Engineer: The surface our binder covers is a patch of helices and loops on a GAF domain-containing protein from Paenibacillaceae, mixing charged, polar and hydrophobic side chains. The binder is a 72-residue minibinder.

Target: MEQLPLLFEELSRLTGVPDIAYHQIVEGHLEPVLKTKTDHLGIEKWKQTHAANPVYIENDKLLQSIIARPHTAVVQDVKNDPRSVDEFFLFGIDSIMILPVVEEGTVEGIVVVASIGQLHYFGQEEIQRAERLVEQYRSVFQILG

Starting design: SELEELEAVQDASVRAFSEMRRLRHQGDMAGALRALEEFVDYAQDFIDNSPSERVREYAREEARNLRNFARN

Predicted complex (target, then binder):
Amino acid sequence: MEQLPLLFEELSRLTGVPDIAYHQIVEGHLEPVLKTKTDHLGIEKWKQTHAANPVYIENDKLLQSIIARPHTAVVQDVKNDPRSVDEFFLFGIDSIMILPVVEEGTVEGIVVVASIGQLHYFGQEEIQRAERLVEQYRSVFQILG
Amino acid sequence: SELEELEAVQDASVRAFSEMRRLRHQGDMAGALRALEEFVDYAQDFIDNSPSERVREYAREEARNLRNFARN
Repeated sequence: MEQLPLLFEELSRLTGVPDIAYHQIVEGHLEPVLKTKTDHLGIEKWKQTHAANPVYIENDKLLQSIIARPHTAVVQDVKNDPRSVDEFFLFGIDSIMILPVVEEGTVEGIVVVASIGQLHYFGQEEIQRAERLVEQYRSVFQILG
Repeated sequence: SELEELEAVQDASVRAFSEMRRLRHQGDMAGALRALEEFVDYAQDFIDNSPSERVREYAREEARNLRNFARN
């Protein structure tokens, strides 16, 4: 658990994006685990918001595509991308990178790098570096999971 | 207090989002727009009257977020 904040700090340093979170996939929906301390309301309100508005895999085509064929998904402009899901708007996300955490071919969870309030261009080199960082923290996710 | 105002705005925003989504699912687009307008009016009270710049900014952000959701 304490290693996730280190990964989030490295991802934030790499991308310049301060809002980073991890969600586990549990019983067909996303379960919020941890996020960076970037807001005034904190992690408990964030978890309550997700509990009130669960992300179900069956209703989320973007997440379905990631699970079916594990890959990093990037939505460079949420407002103009048909792949955008409802919760991106609830949280004010303008650009998002979703990195799958894979165990034995199965996506166990997703690391989210979310640019809130402004667009962020996720370039190919940045994406590849982010993928390597998530892989470096593999053992941390096995404990969570 | 500042925290109480931030929580009030967030709670109202989340309720409005859930209501808008429910109404859109039912095909009630006019109802969803009214739910948005009710939240925007509520948020405007904070924008106009809160002594906290953070609260005022947050209320503007939440109103923008739900307007963007309505257009989605």

Analyst: The binder meets that patch mainly through helices 1 and 3. Every structure and outcome here is computed, with no lab measurement behind it.

Engineer: The starting design is the current lead. Would a candidate with Asn65→Asp outcompete it for the target?

Analyst: No, it is predicted to lose heavily. Asn65, in helix 3, grazes the target's Phe89, Leu90, Phe91 and Gly92, while the aspartate version has no reliable binding pose. A charge beside this hydrophobic stretch is probably costly.

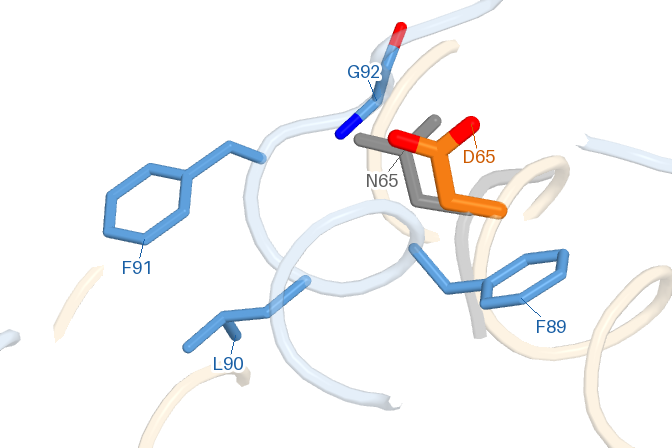
Asn65→Asp overlaid on the earlier pose near target Phe89, Leu90, Phe91 and Gly92, with the old side chain gray, the new orange and target residues blue. Here and below, any dashes link polar atoms that lie close in one sampled model; only those that persist from model to model count as bonds in the text.

Engineer: Would Phe69→Pro improve our hit?

Analyst: No, a large predicted setback. Phe69, in helix 3, rests against the target's Asp86 and Phe89, and with proline the binder's placement becomes uncertain. Proline removes the aromatic ring and may also distort the helix.

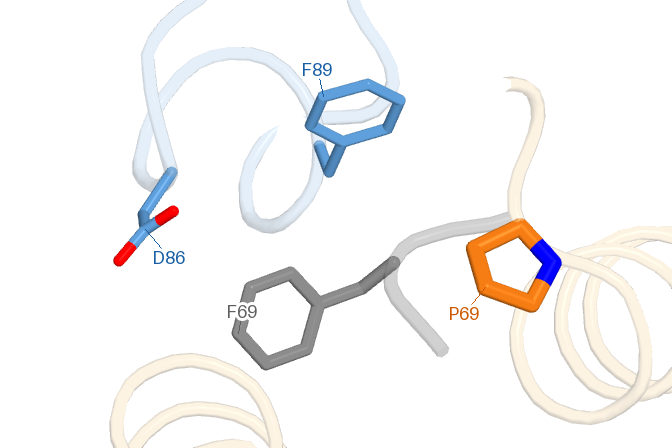
Phe69→Pro overlaid on the earlier pose, with target Asp86 and Phe89.

Engineer: True or false: Ser18→His would boost affinity.

Analyst: False; predicted affinity stays about level. In helix 1, histidine keeps serine's hydrogen bond to target Asn53 and also presses against it. Binder Glu61 gains a hydrogen bond to target His40, while binder Phe17 loses its packing with Asn53, so the changes may cancel. Serine stays.

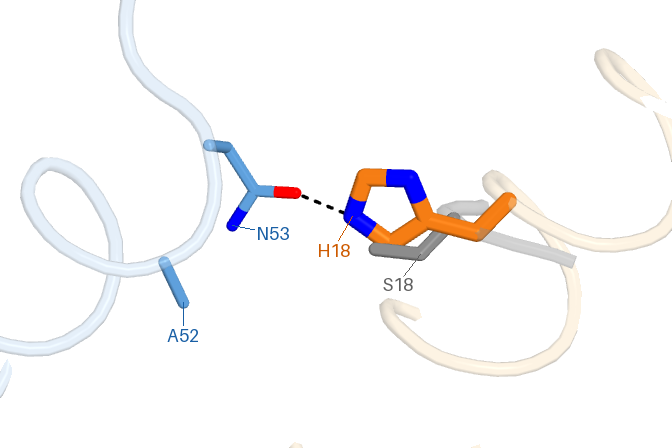
Ser18→His beside target Ala52 and Asn53.

Engineer: Would the Phe17→Val candidate outcompete the current lead?

Analyst: No, it is expected to fall far behind. Phe17 reaches from helix 1 to the target's Asn53, Asp86 and Leu90, and valine leaves no dependable pose. It is probably too short to fill that space.

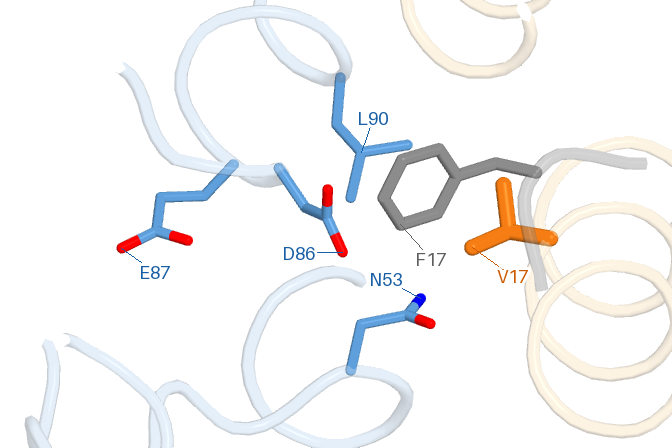
Phe17→Val with target Asn53, Asp86, Glu87 and Leu90.

Engineer: Would adopting Phe69→Trp improve our hit?

Analyst: No, the modelled setback is large. Tryptophan keeps the packing against target Asp86 and Phe89 and even adds a hydrogen bond to Asp86, so the contacts don't explain the drop.

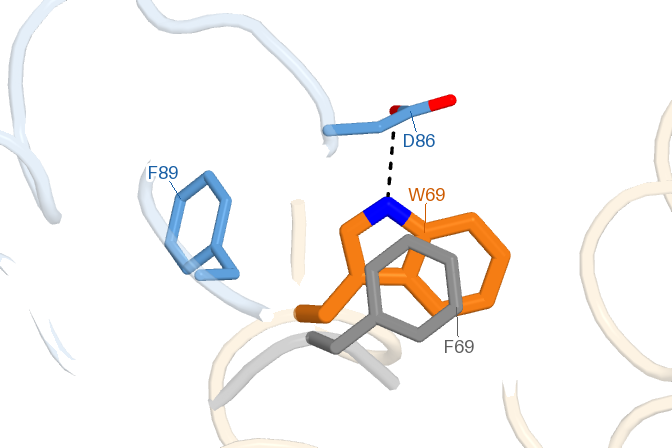
Phe69→Trp beside target Asp86 and Phe89.

Engineer: True or false: Gln10→Asp would raise affinity.

Analyst: True, predicted affinity goes up, and this becomes the current lead. Like glutamine, aspartate at this helix 1 site lies against target Leu41 and Lys45, but its negative charge adds a salt bridge to the lysine, a likely source of the gain. Binder Arg54 also picks up a hydrogen bond to target His40.

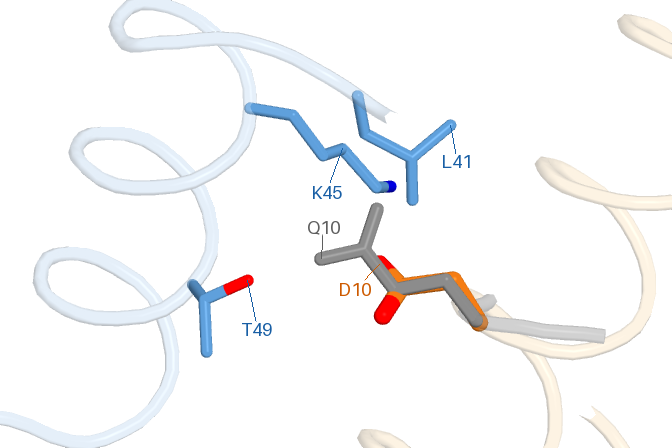
Gln10→Asp with target Leu41, Lys45 and Thr49.

Engineer: Would a Ser18→Asn candidate beat that lead?

Analyst: No, it is predicted to lose by a wide margin. The hydrogen bond to target Asn53 survives, but binder Val14 loses its packing with target Thr49, and binder Arg54 its hydrogen bond to target His40. The swap may shift how the binder sits.

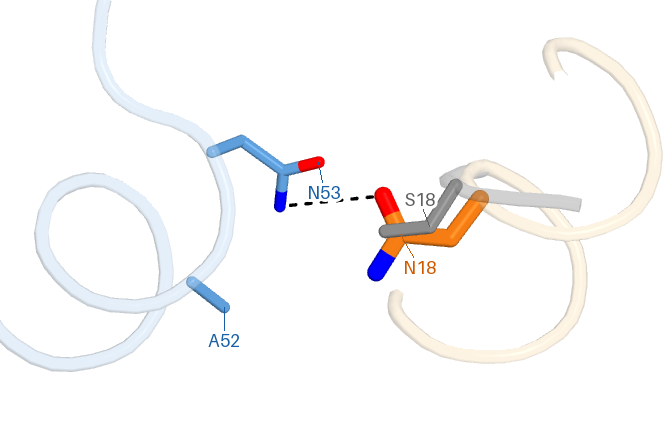
Ser18→Asn beside target Ala52 and Asn53.

Engineer: Would Phe17→Trp give us a better hit?

Analyst: No, a large computed setback. Phenylalanine's fit against target Asn53, Asp86 and Leu90 gives way to an uncertain pose. With the smaller valine also losing, this site seems to need a particular size and shape.

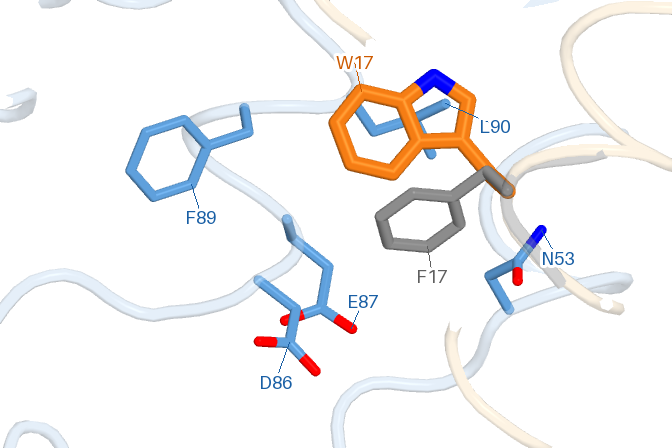
Phe17→Trp overlaid on the earlier pose, with target Asn53, Asp86, Glu87, Phe89 and Leu90.

Engineer: True or false: Ser18→Leu would strengthen binding.

Analyst: False; predicted affinity falls sharply. Leucine's side chain cannot make serine's hydrogen bond to target Asn53, and no convincing pose emerges. That bond may be needed, though asparagine shows that keeping it is not enough.

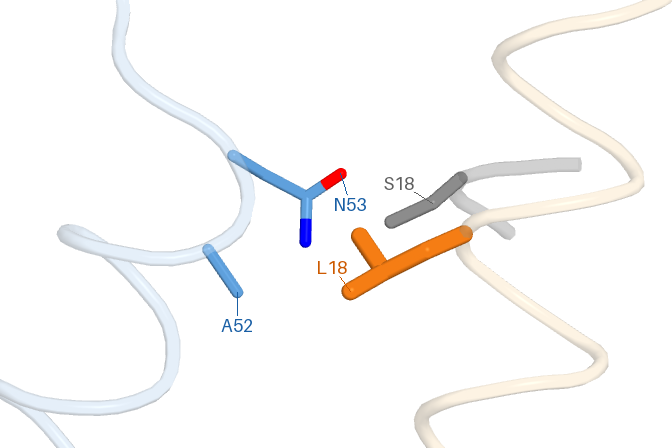
Ser18→Leu overlaid on the earlier pose, with target Ala52 and Asn53.

Engineer: Would the Arg54→Lys candidate outcompete the current lead?

Analyst: Plausibly not; they are modelled as evenly matched, so arginine stays. In helix 3, lysine leans on target His40 where arginine hydrogen-bonds to it, suggesting that this bond is dispensable.

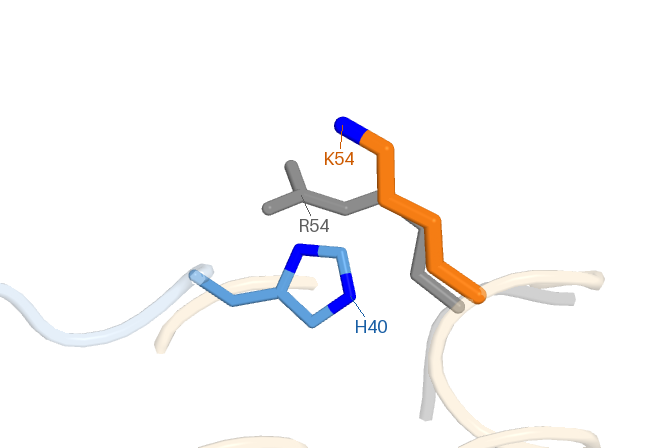
Arg54→Lys beside target His40.

Engineer: Would moving to Asn65→Val improve our hit?

Analyst: No, a large predicted setback. Asparagine's light touch on the target stretch from Phe89 to Gly92 gives way to an unreliable pose. Since both a charged and a hydrophobic replacement lose, the neutral amide may matter more than its sparse contacts suggest.

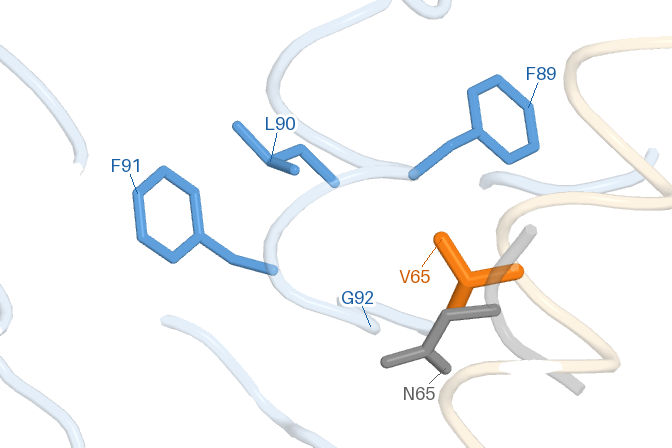
Asn65→Val with target Phe89, Leu90, Phe91 and Gly92.

Engineer: True or false: Glu7→Gln would boost affinity.

Analyst: False; expected affinity stays about level, and glutamate remains. Either residue only brushes target Leu41 from helix 1. Binder Arg21 loses its salt bridge to target Asp86 at no evident cost.

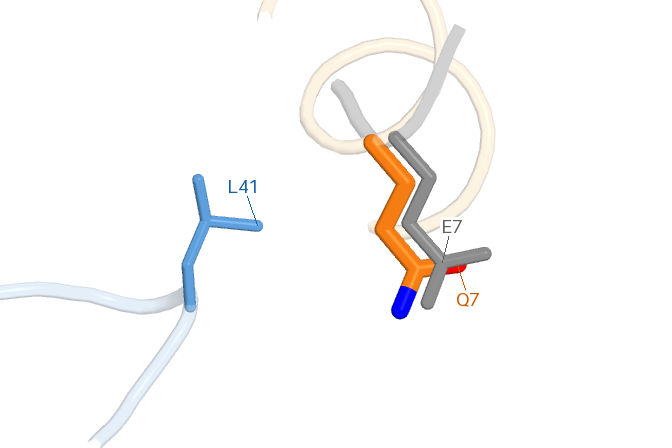
Glu7→Gln beside target Leu41.

Engineer: Would a Tyr58→Leu candidate outcompete the current lead?

Analyst: Plausibly not; the prediction is a near tie, so tyrosine stays. Its ring, in helix 3, sits against target Leu41, which leucine hardly reaches. That packing appears to contribute little in this design.

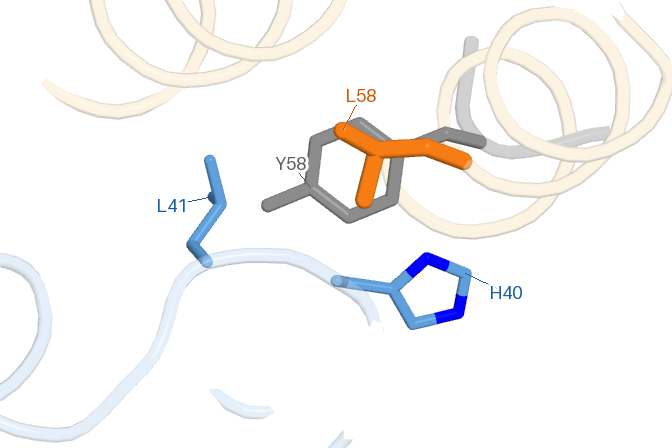
Tyr58→Leu with target His40 and Leu41.

Engineer: Would Arg71→Trp make a better hit?

Analyst: No, a predicted setback. Arg71, in helix 3, lies near the like charge of target Lys79, so removing it might seem helpful. But tryptophan finds no stable target contact, and binder Arg54 loses its hydrogen bond to target His40. Lys54 manages without that bond, so the cause is unclear.

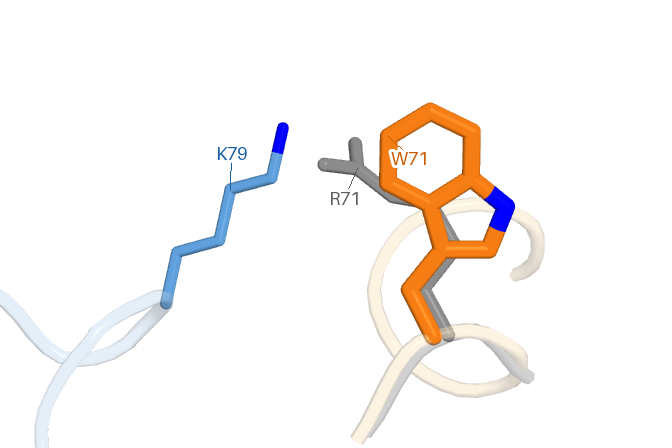
Arg71→Trp with target Lys79.

Engineer: True or false: Arg21→Thr would raise affinity.

Analyst: False; computed affinity drops steeply. From helix 1, Arg21 lies against target Asp86 and forms salt bridges with it and neighbouring Glu87. Threonine yields no trustworthy pose, probably because it lacks the reach and charge to engage this acidic pair.

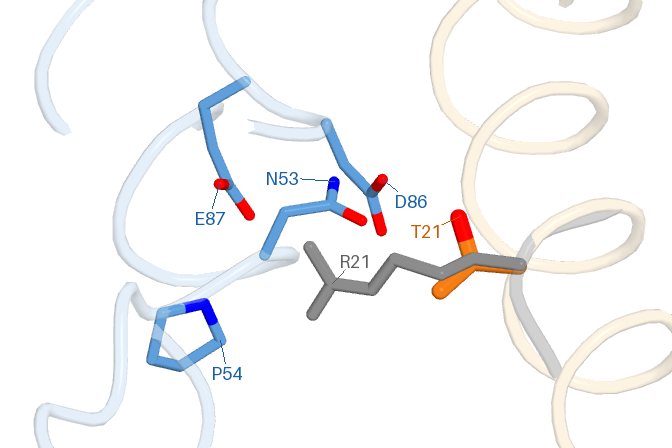
Arg21→Thr overlaid on the earlier pose, with target Asn53, Pro54, Asp86 and Glu87.

Engineer: Would the Asn72→Ser candidate outcompete the current lead?

Analyst: Yes, it is predicted to, and it takes over as the current lead. At the binder's tail, both residues rest on target Phe89. Binder Arg64 comes near the like-charged target Lys79, and binder Arg21 loses its salt bridge to target Asp86, so the contacts don't account for the gain.

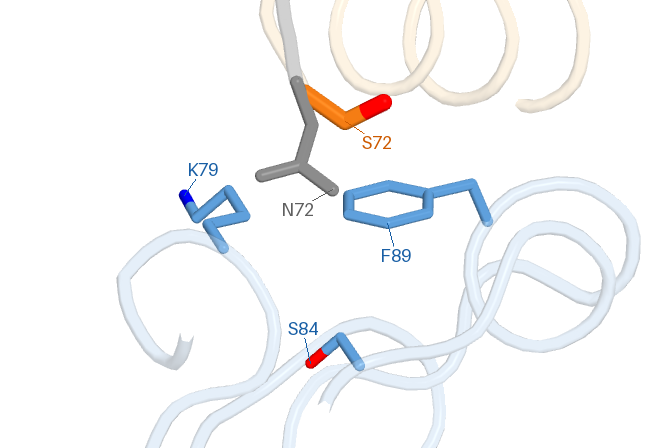
Asn72→Ser with target Lys79, Ser84 and Phe89.

Engineer: Would Arg21→Ser improve on that lead?

Analyst: No, a large modelled setback. Here Arg21 hydrogen-bonds to target Asn53, packs against it and Asp86, and forms a salt bridge with Glu87. Serine merely skims Asp86. Binder Arg64 also moves away from target Lys79 and loses a salt bridge to target Asp94. As with threonine, a short neutral side chain seems inadequate.

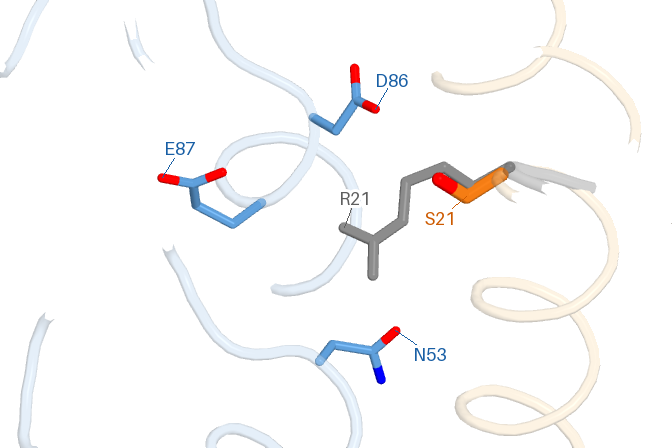
Arg21→Ser with target Asn53, Asp86 and Glu87.

Engineer: True or false: Glu62→Tyr would boost affinity.

Analyst: True, predicted affinity rises, making this the current lead. The helix 3 position trades a faint contact with target Leu90 for one with target Leu41. The benefit may be indirect: binder Tyr58 gains a hydrogen bond to the backbone of target His40, and binder Arg64 no longer sits close to target Lys79.

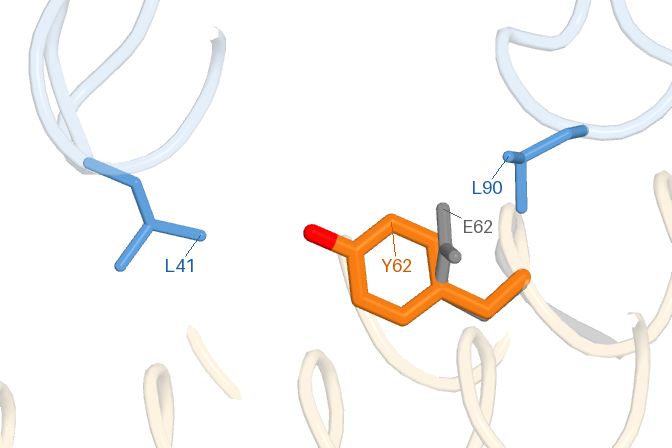
Glu62→Tyr with target Leu41 and Leu90.

Engineer: Would an Asn68→Ile candidate outcompete it?

Analyst: No, it is expected to lose heavily. Both side chains reach from helix 3 to pack against target Lys79 and Phe89, leaving the loss unexplained by contacts.

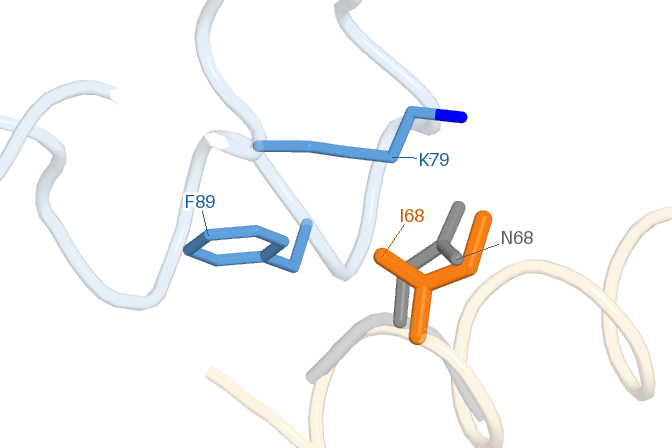
Asn68→Ile beside target Lys79 and Phe89.

Engineer: Which design comes out best overall?

Analyst: The one carrying Gln10→Asp, Glu62→Tyr and Asn72→Ser. It is predicted to be far better than the start, with a confidently modelled interface.

Final design: SELEELEAVDDASVRAFSEMRRLRHQGDMAGALRALEEFVDYAQDFIDNSPSERVREYAREYARNLRNFARS

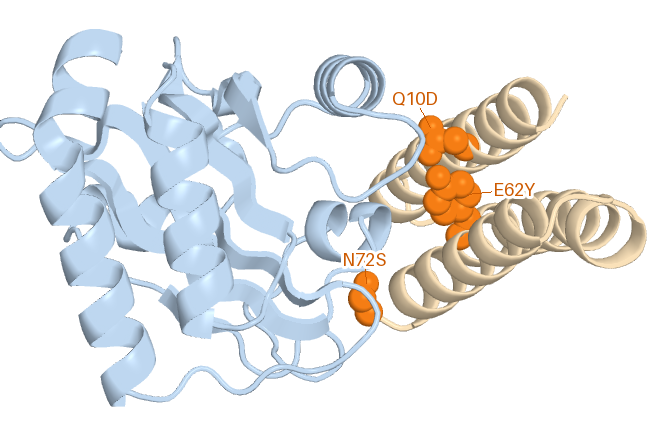
The final complex, target pale blue and binder pale orange, with side chains that differ from the start as orange spheres.

Engineer: What does this target want from a binder?

Analyst: On helix 1, the predictions favor negative charge facing target Lys45, supplied by Asp10 and Asp11, with Val14 against target Thr49. They favor phenylalanine at 17 against target Asn53, Asp86 and Leu90, serine or histidine at 18 to hydrogen-bond with Asn53, and a long, positive arginine at 21 near the acidic pair.

Along helix 3 and the tail, they favor tyrosine at 62, then neutral asparagines at 65 and 68, phenylalanine at 69 and a small serine at 72, around target Phe89 and Gly92. Binder Arg54 and Tyr58 engage target His40, though lysine and leucine, respectively, are tolerated in an earlier lead.

The predictions argue against resizing either phenylalanine, putting proline at 69, shortening Arg21, or placing aspartate or valine at 65, isoleucine at 68, asparagine or leucine at 18, or tryptophan at 71. Even a swap that keeps its local contacts can be predicted to bind far more weakly.